Interviewer: The target is a bacterial NodB homology domain-containing protein, with this sequence: MNNSPMVVVQCWDDGVTTDARLADILRRHGARATFNLCAGLHEKHRSFGWIYQDTEVFRLGWNEVRDVYAGFTIANHGLTHQRLDQVDMDTARHEIVQGREVLQQYFRQSVRGFAWPFGAYNEGGMDLVREAGHVYARTAESSDYPWPPENAMAFHPSCHFLAPDLWERYEQAKKRGVFYFWGHSYEMTRDAMWIDFEKIVERITADRESCWGEVADLFDGTVCREQG

The starting design is an 85-residue minibinder: MSEDSYEYLLELLKQMQDKLDDYKENGGGDNRSKFYQSFMKHARKFYKALVEYADDLSDDEKKDLKKRIRELYREFQEFFQEDFS

Folding the sequences together gives this model.
């Protein structure tokens, strides 16, 4: 029987204004998270992103991201969120390399993670992501046993945070020791969903068989921090 | 002027609608990624203008402009809907 707790990791895409509410919840519970940002789409102030279910979604401004994401890990989501399997290699390289470099300069931290915009990838893109210095690239596909990935550049999480079978997948993942969920904070369109999300965080935090980790730290072999 | 601001925002919407109609009629395949990025750039420009000129617009004008951009965006989403909302 493995006596080490299951490492629970999470990541959130696109750098949107609802990440401020999300980060507040996570901090209150001591949870860890990775935020996947598109460096070329943030402006000094909040800016329009897209419309989700008839509601405008805005990206955070550069003027606030350091405060919002303080204490969390930053990862690369491509410079301008293009489908990297549908652009030429020079464009893909620019999206990957420049996206990483801007984030590293602005946040003054190593950016070791990538998340595929639209979940779209190909072998050429995987080579580019690896060569640029990322240790993993998250897909939008689900895996019953995310760890270890067969290919770190196509790292399949356990499920989306709204998956109806999230808790079944959570318990199943204990066999291999990693549970990895992901999502977009703007998907929580009602206060009831925010309440339910905080209950997820509370339950995981209270589970003595689990601990919060960072996705990139899985690749270093020391992932759960001691409590005291 | 309020009328100038409202007309400017309507003109931005008309330009976006015309470009979407043209793209849909003339292929929809070539340069799909470029068109997507261009549409989003113009949507961002529209929302910046809506904020910038908010004090020049009546409540009815704001409601009308928001209705128009949301309808245009829905048409865009229906055409480009793949793996996002």

Where do the two meet?

Designer: Every structure and binding outcome here is a computed prediction, not a measurement. The binder's second and third helices lie against target strands carrying the hydrophobic Phe48, Trp50 and Ile51, which binder Met40, Ala43, Arg44, Tyr47 and Tyr73 cover. Around them, binder Lys48, Arg70 and Arg74 form salt bridges with target Glu43, Glu56 and Asp54, respectively. In the binder's C-terminal tail, Glu82 pairs with target Arg83.

Interviewer: We compare each design with the best so far, called the reference. What does Ser85Gly do?

Designer: It is predicted to be neutral, so the starting design remains the reference. Neither serine nor glycine at the tail's tip holds a stable contact with the target. The bridge from binder Glu82 to target Arg83 disappears, at no evident cost here.

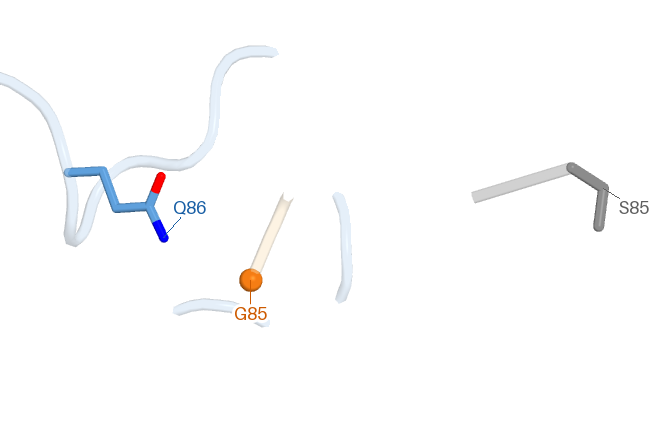
Ser85Gly near target Gln86, with the old binder overlaid on the new pose, the old side chain gray, the new one orange and the target blue. These views use one predicted model apiece and draw its polar contacts as dashes; only those that persist from model to model count as bonds in the text.

Interviewer: And Tyr73Glu?

Designer: Predicted affinity falls sharply. The tyrosine on helix 3 rests against target Phe48, Trp50 and Ile51, whereas the mutant has no reliable bound position. A carboxylate is probably too costly to bury against that hydrophobic patch.

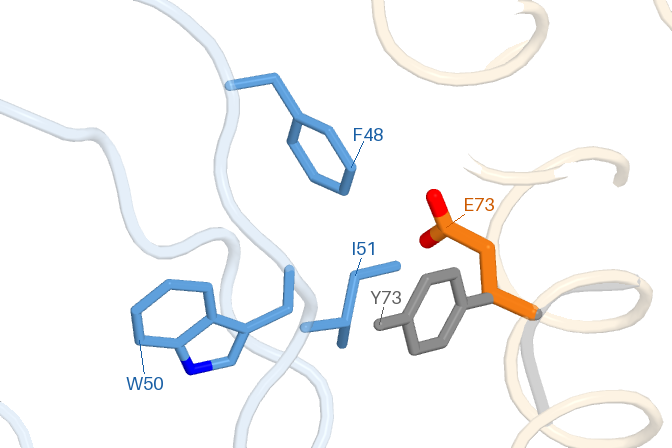
Tyr73Glu, overlaid on the earlier pose, with target Phe48, Trp50 and Ile51.

Interviewer: What about Tyr36Phe, Met40Leu, Tyr73Phe and Ser85Ile together?

Designer: This design outperforms the start in silico and becomes the reference, carrying all four mutations forward. Unlike serine, Ile85 nestles against target Phe118, Trp182 and His184, while its backbone hydrogen-bonds to target His77, His81 and Phe118. On helix 2, Phe36 presses against target Phe118, which the tyrosine only grazes. Binder Leu40 and Phe73 keep their predecessors' contacts. Anchoring the tail is a plausible reason for the gain, but no mutation can be credited separately.

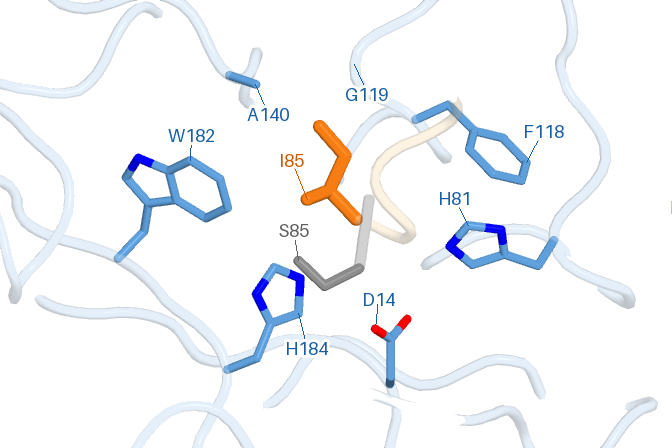
Ser85Ile, with the old binder overlaid on the new pose, near target His81, Phe118, Trp182 and His184.

Interviewer: How do Arg32Gln, Lys48Ser, Arg70Tyr and Ile85Thr fare?

Designer: Together they are predicted to be strongly deleterious. Ser48 and Tyr70 give up the salt bridges to target Glu43 and Glu56, and the more polar Thr85 loses target Phe118 and Trp182. Binder Gln32 gains a hydrogen bond to target Gln86, and binder Tyr70 and Lys66 both engage target Glu56, but these apparently cannot compensate.

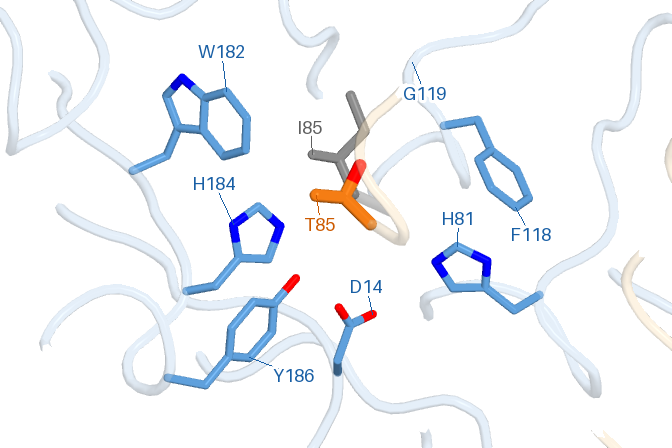
Ile85Thr with target His81, Phe118, Trp182 and His184.

Interviewer: What happens with Phe36Leu, Leu40Phe, Ala43Val and Arg74Lys?

Designer: Predicted affinity decreases greatly. In the reference, these positions meet target Phe118, Trp50, Phe48 and Asp54, respectively. Resizing three side chains on helix 2 may spoil its fit against the aromatic rings, but the mutant's placement is too uncertain to tell.

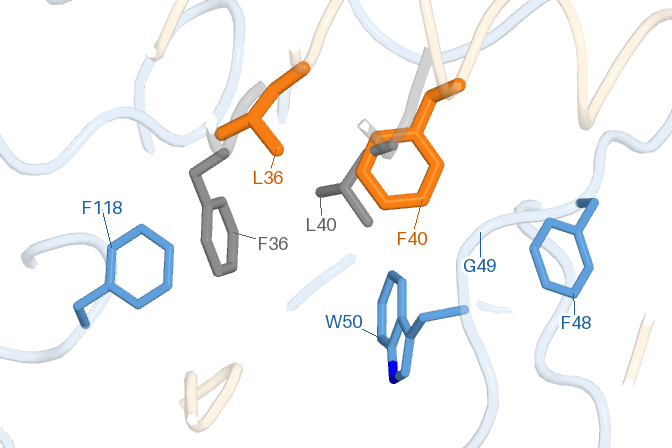
Leu40Phe and Phe36Leu with target Phe48, Trp50 and Phe118.

Interviewer: And Gln77Glu?

Designer: It underperforms the reference in silico. The glutamine on helix 3 hydrogen-bonds to the backbone of target Ile51, while glutamate shifts to target Tyr52 and the Gln53 backbone. Binder Ser33 also loses target Gln82, and binder Glu82 loses target Arg83 and Phe118. The amide, which can donate a hydrogen bond, may help position the binder.

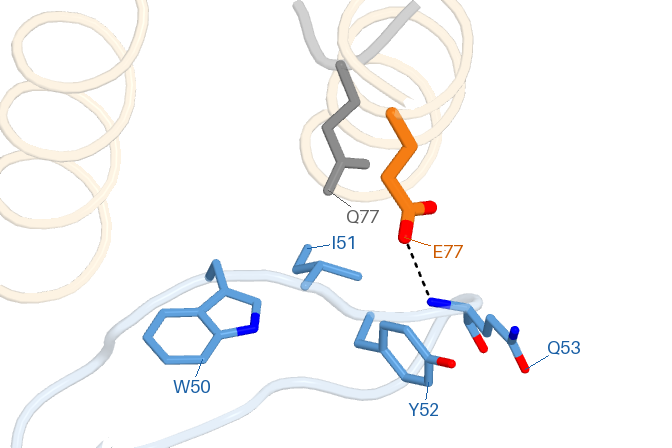
Gln77Glu with target Trp50, Ile51, Tyr52 and Gln53.

Interviewer: What about Phe36Val, Arg44Phe, Arg74Asn and Asp83Arg?

Designer: Predicted affinity falls steeply, and no dependable complex emerges. The mutations shrink a side chain lying against target Phe118, remove the arginines paired with target Glu43 and Asp54, and reverse a charge in the tail. Any of these could contribute.

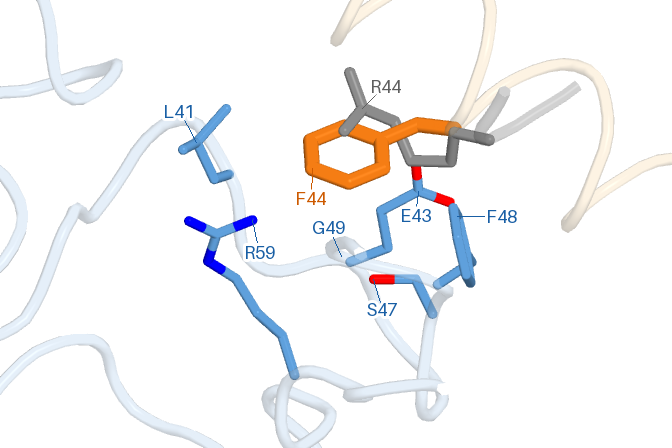
Arg44Phe with target Glu43, Phe48 and Arg59.

Interviewer: Take Arg32Leu, Lys48Ser, Arg70Gly and Phe84Glu.

Designer: That design underperforms by a wide margin in silico, with no well-defined binding mode. In the reference, binder Phe84 sits among target Asp14, Trp50, His81 and Phe118, so glutamate would put a charge beside an acid and several rings. The side chains bridging to target Glu43 and Glu56 go too, so the cause may be shared.

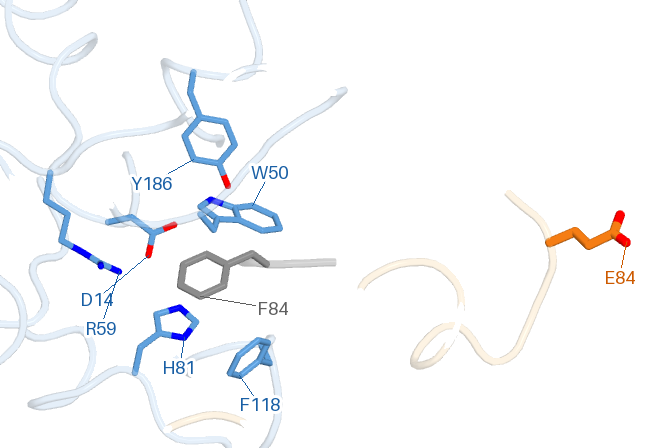
Phe84Glu, overlaid on the earlier pose, with target Asp14, Trp50, His81 and Phe118.

Interviewer: How about Arg32Glu, Lys48Tyr, Arg70Pro and Arg74His?

Designer: The set is predicted to be highly deleterious, and the binder cannot be placed reliably. It replaces three basic residues that pair with target Glu43, Glu56 and Asp54, probably spoiling the match to that acidic rim. Proline may also distort helix 3.

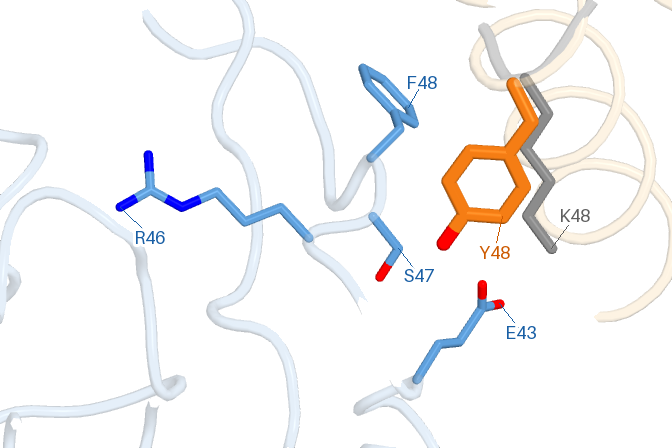
Lys48Tyr, overlaid on the earlier pose, with target Glu43, Arg46 and Phe48.

Interviewer: What does Glu82Ile do alone?

Designer: Predicted affinity decreases sharply. Glutamate pairs with target Arg83 and lies against target Phe118, whereas isoleucine only brushes that ring. Binder Phe84 also loses target Trp50 and His81 as binder Ile85 picks up new contacts, which suggests that the acid helps arrange the whole tail.

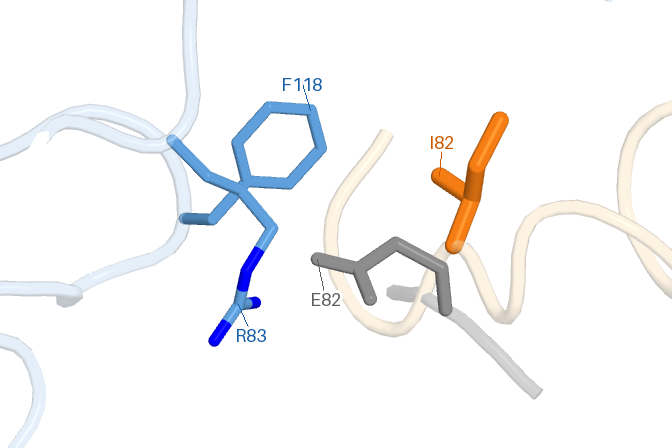
Glu82Ile with target Arg83 and Phe118.

Interviewer: And Arg44Gln, Arg68Lys, Arg70His and Phe73Tyr?

Designer: This combination underperforms in silico. Binder Gln44 and His70 make hydrogen bonds but forfeit the arginines' salt bridges to target Glu43 and Glu56, although binder Lys66 now pairs with the latter. Tyr73 keeps target Trp50 and Ile51 but loses Phe48, and binder position 68 has no lasting contact either way. Weaker charge pairing and looser packing could both matter.

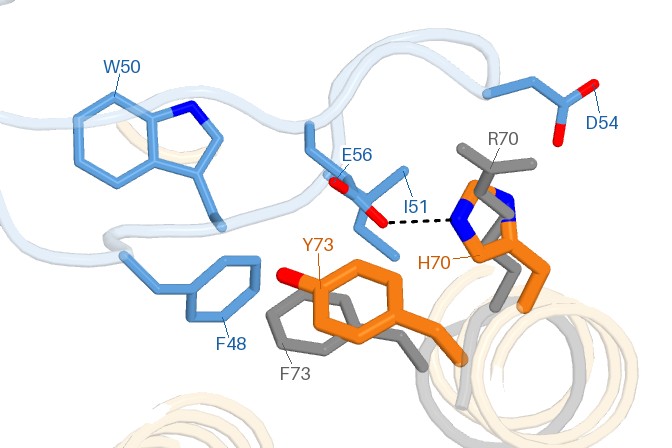
Arg70His and Phe73Tyr with target Phe48, Trp50, Ile51, Asp54 and Glu56.

Interviewer: What comes of Leu40Gln?

Designer: Predicted affinity falls a long way. Leucine lies against target Trp50, while glutamine instead hydrogen-bonds to the backbone of target Gly49. Binder Gln37 and Ile85 lose contacts as well. One polar bond seems a poor exchange for hydrophobic cover over the indole ring.

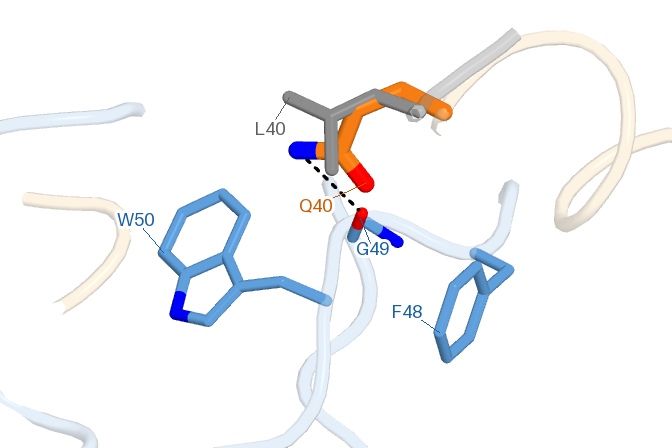
Leu40Gln with target Phe48, Gly49 and Trp50.

Interviewer: Consider Ala43Thr, Glu82Asp, Asp83Ser and Ile85Val.

Designer: They are predicted to be strongly deleterious. Yet all four positions keep their partners, including Thr43 with target Phe48, Asp82 with target Arg83, and Val85 with target Phe118, Trp182 and His184. Binder Arg70 merely trades a hydrogen bond to target Asp54 for contact with target Ile51. The contacts do not explain so large a loss.

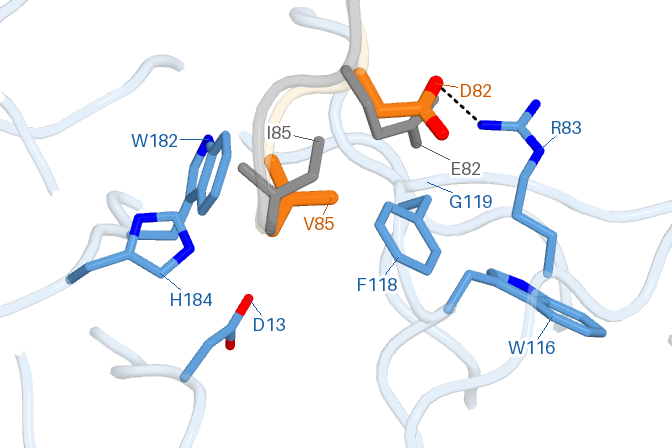
Ile85Val and Glu82Asp with target Arg83, Phe118, Trp182 and His184.

Interviewer: What about Gln37Ser, Arg44Met, Arg70Lys and Phe73Asn?

Designer: The design underperforms heavily in silico and finds no convincing bound arrangement. Asn73 puts a small polar group where a ring covers target Phe48, Trp50 and Ile51, recalling Tyr73Glu. However, Met44 also cannot pair with target Glu43, Ser37 may not reach the backbone of target His81, and Lys70 may not reproduce arginine's bonds to target Asp54 and Glu56.

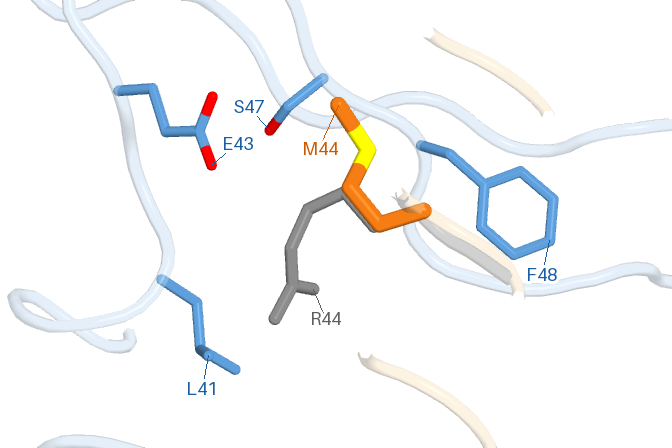
Arg44Met, overlaid on the earlier pose, with target Leu41, Glu43 and Phe48.

Interviewer: And Gln37Tyr, Leu40Phe, Lys66Leu and Phe84Asp?

Designer: There is a large decrease in predicted affinity. Asp84 gives up the phenylalanine's packing and only skims target His184, while Tyr37 loses the hydrogen bond to target His81. Phe40 still meets target Trp50, and Leu66 hardly reaches target Glu56. An acid at binder position 84 again looks unsuitable, though it never appears alone.

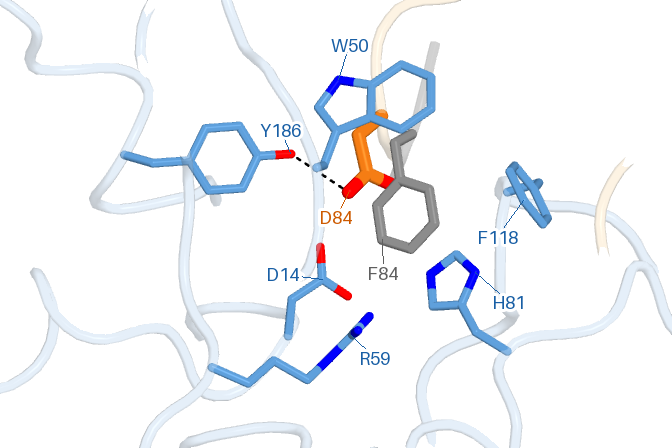
Phe84Asp with target Asp14, Trp50, His81 and Phe118.

Interviewer: How does Arg44Tyr fare?

Designer: Predicted affinity falls drastically, leaving no trustworthy pose. Despite the like charge of target Arg59 nearby, this helix 2 arginine both pairs with target Glu43 and rests on target Phe48. A rigid, neutral ring probably cannot fill both roles.

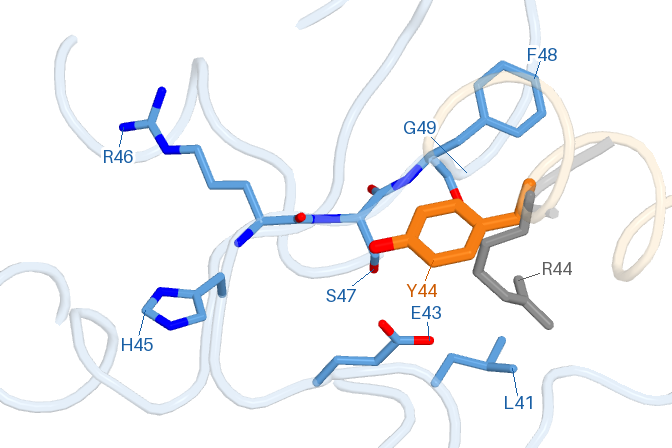
Arg44Tyr, overlaid on the earlier pose, with target Leu41, Glu43 and Phe48.

Interviewer: What does Phe84Met do?

Designer: Predicted affinity rises, and this design becomes the reference. Where phenylalanine contacts target Asp14, Trp50, His81 and Phe118, methionine lies against target Tyr52, His184, Tyr186 and Glu187. The tail rearranges: binder Glu82 and the Asp83 backbone reach target Trp50, while binder Ile85 gains packing against target His81 and loses target His77 and Trp182. A flexible hydrophobic side chain may let the tail settle more comfortably.

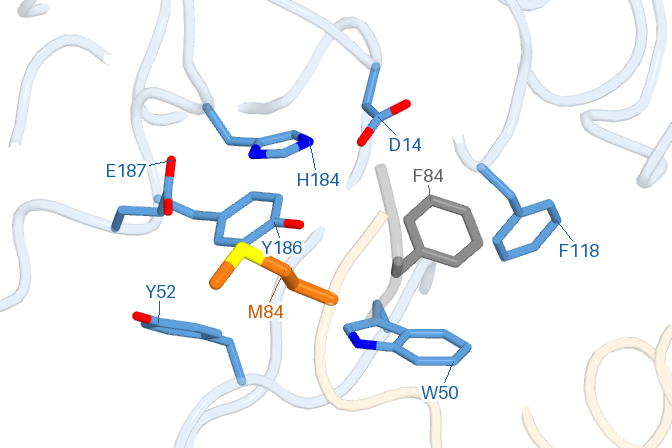
Phe84Met with target Trp50, Tyr52, His184, Tyr186 and Glu187.

Interviewer: And Arg44Gln on its own?

Designer: It is predicted to be deleterious, so arginine stays. In this reference, the arginine's only contact is target Phe48. Glutamine keeps that and adds hydrogen bonds to target Glu43 and the Phe48 backbone, so local contacts do not explain the decline. The tail may be involved: binder Glu82 and Asp83 lose target Trp50, and Met84 moves from target Tyr52 toward Trp50 and Phe118.

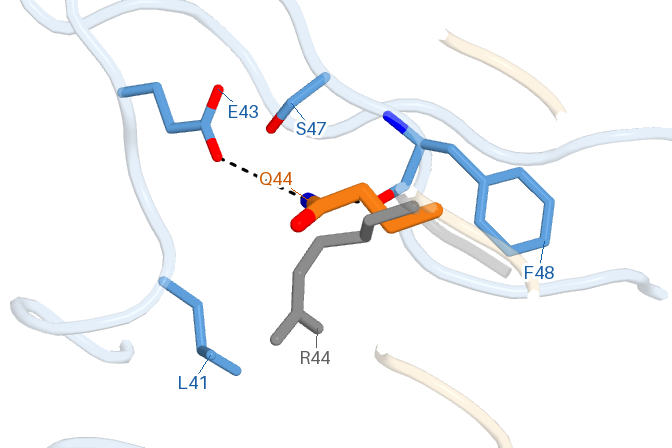
Arg44Gln with target Leu41, Glu43 and Phe48.

Interviewer: Which design is best overall?

Designer: The one carrying Tyr36Phe, Met40Leu, Tyr73Phe, Phe84Met and Ser85Ile. It far outperforms the start in silico, and its interface is predicted with confidence. Its sequence is: MSEDSYEYLLELLKQMQDKLDDYKENGGGDNRSKFFQSFLKHARKFYKALVEYADDLSDDEKKDLKKRIRELFREFQEFFQEDMI

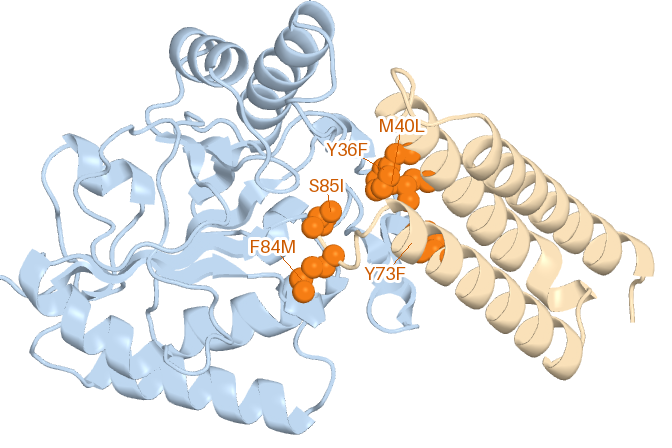
The whole final complex, with the target pale blue, the binder pale orange and the side chains that differ from the start as orange spheres.

Interviewer: So what does this target want from a binder?

Designer: The predictions favor hydrophobic cover over target Phe48, Trp50, Ile51 and Phe118, supplied here by aromatic rings at binder positions 36, 47, 73 and 76 and leucine at 40. Around that core, they favor basic side chains at binder positions 48, 70 and 74, facing target Glu43, Glu56 and Asp54, although that evidence comes from combined mutations. Single mutations support keeping binder Arg44, Gln77 and Glu82, the last opposite target Arg83. The tail does best with hydrophobic ends: Met84 against target Tyr52 and Tyr186, and Ile85 against target His81 and Phe118.

On the binder, the predictions argue against charged or small polar groups at 73, glutamine at 40, an aromatic ring at 44, and probably acids at 84 or stripping away the basic rim. Even conservative swaps or extra hydrogen bonds can come with lower predicted affinity, so each mutation is best judged across the whole interface, including the tail.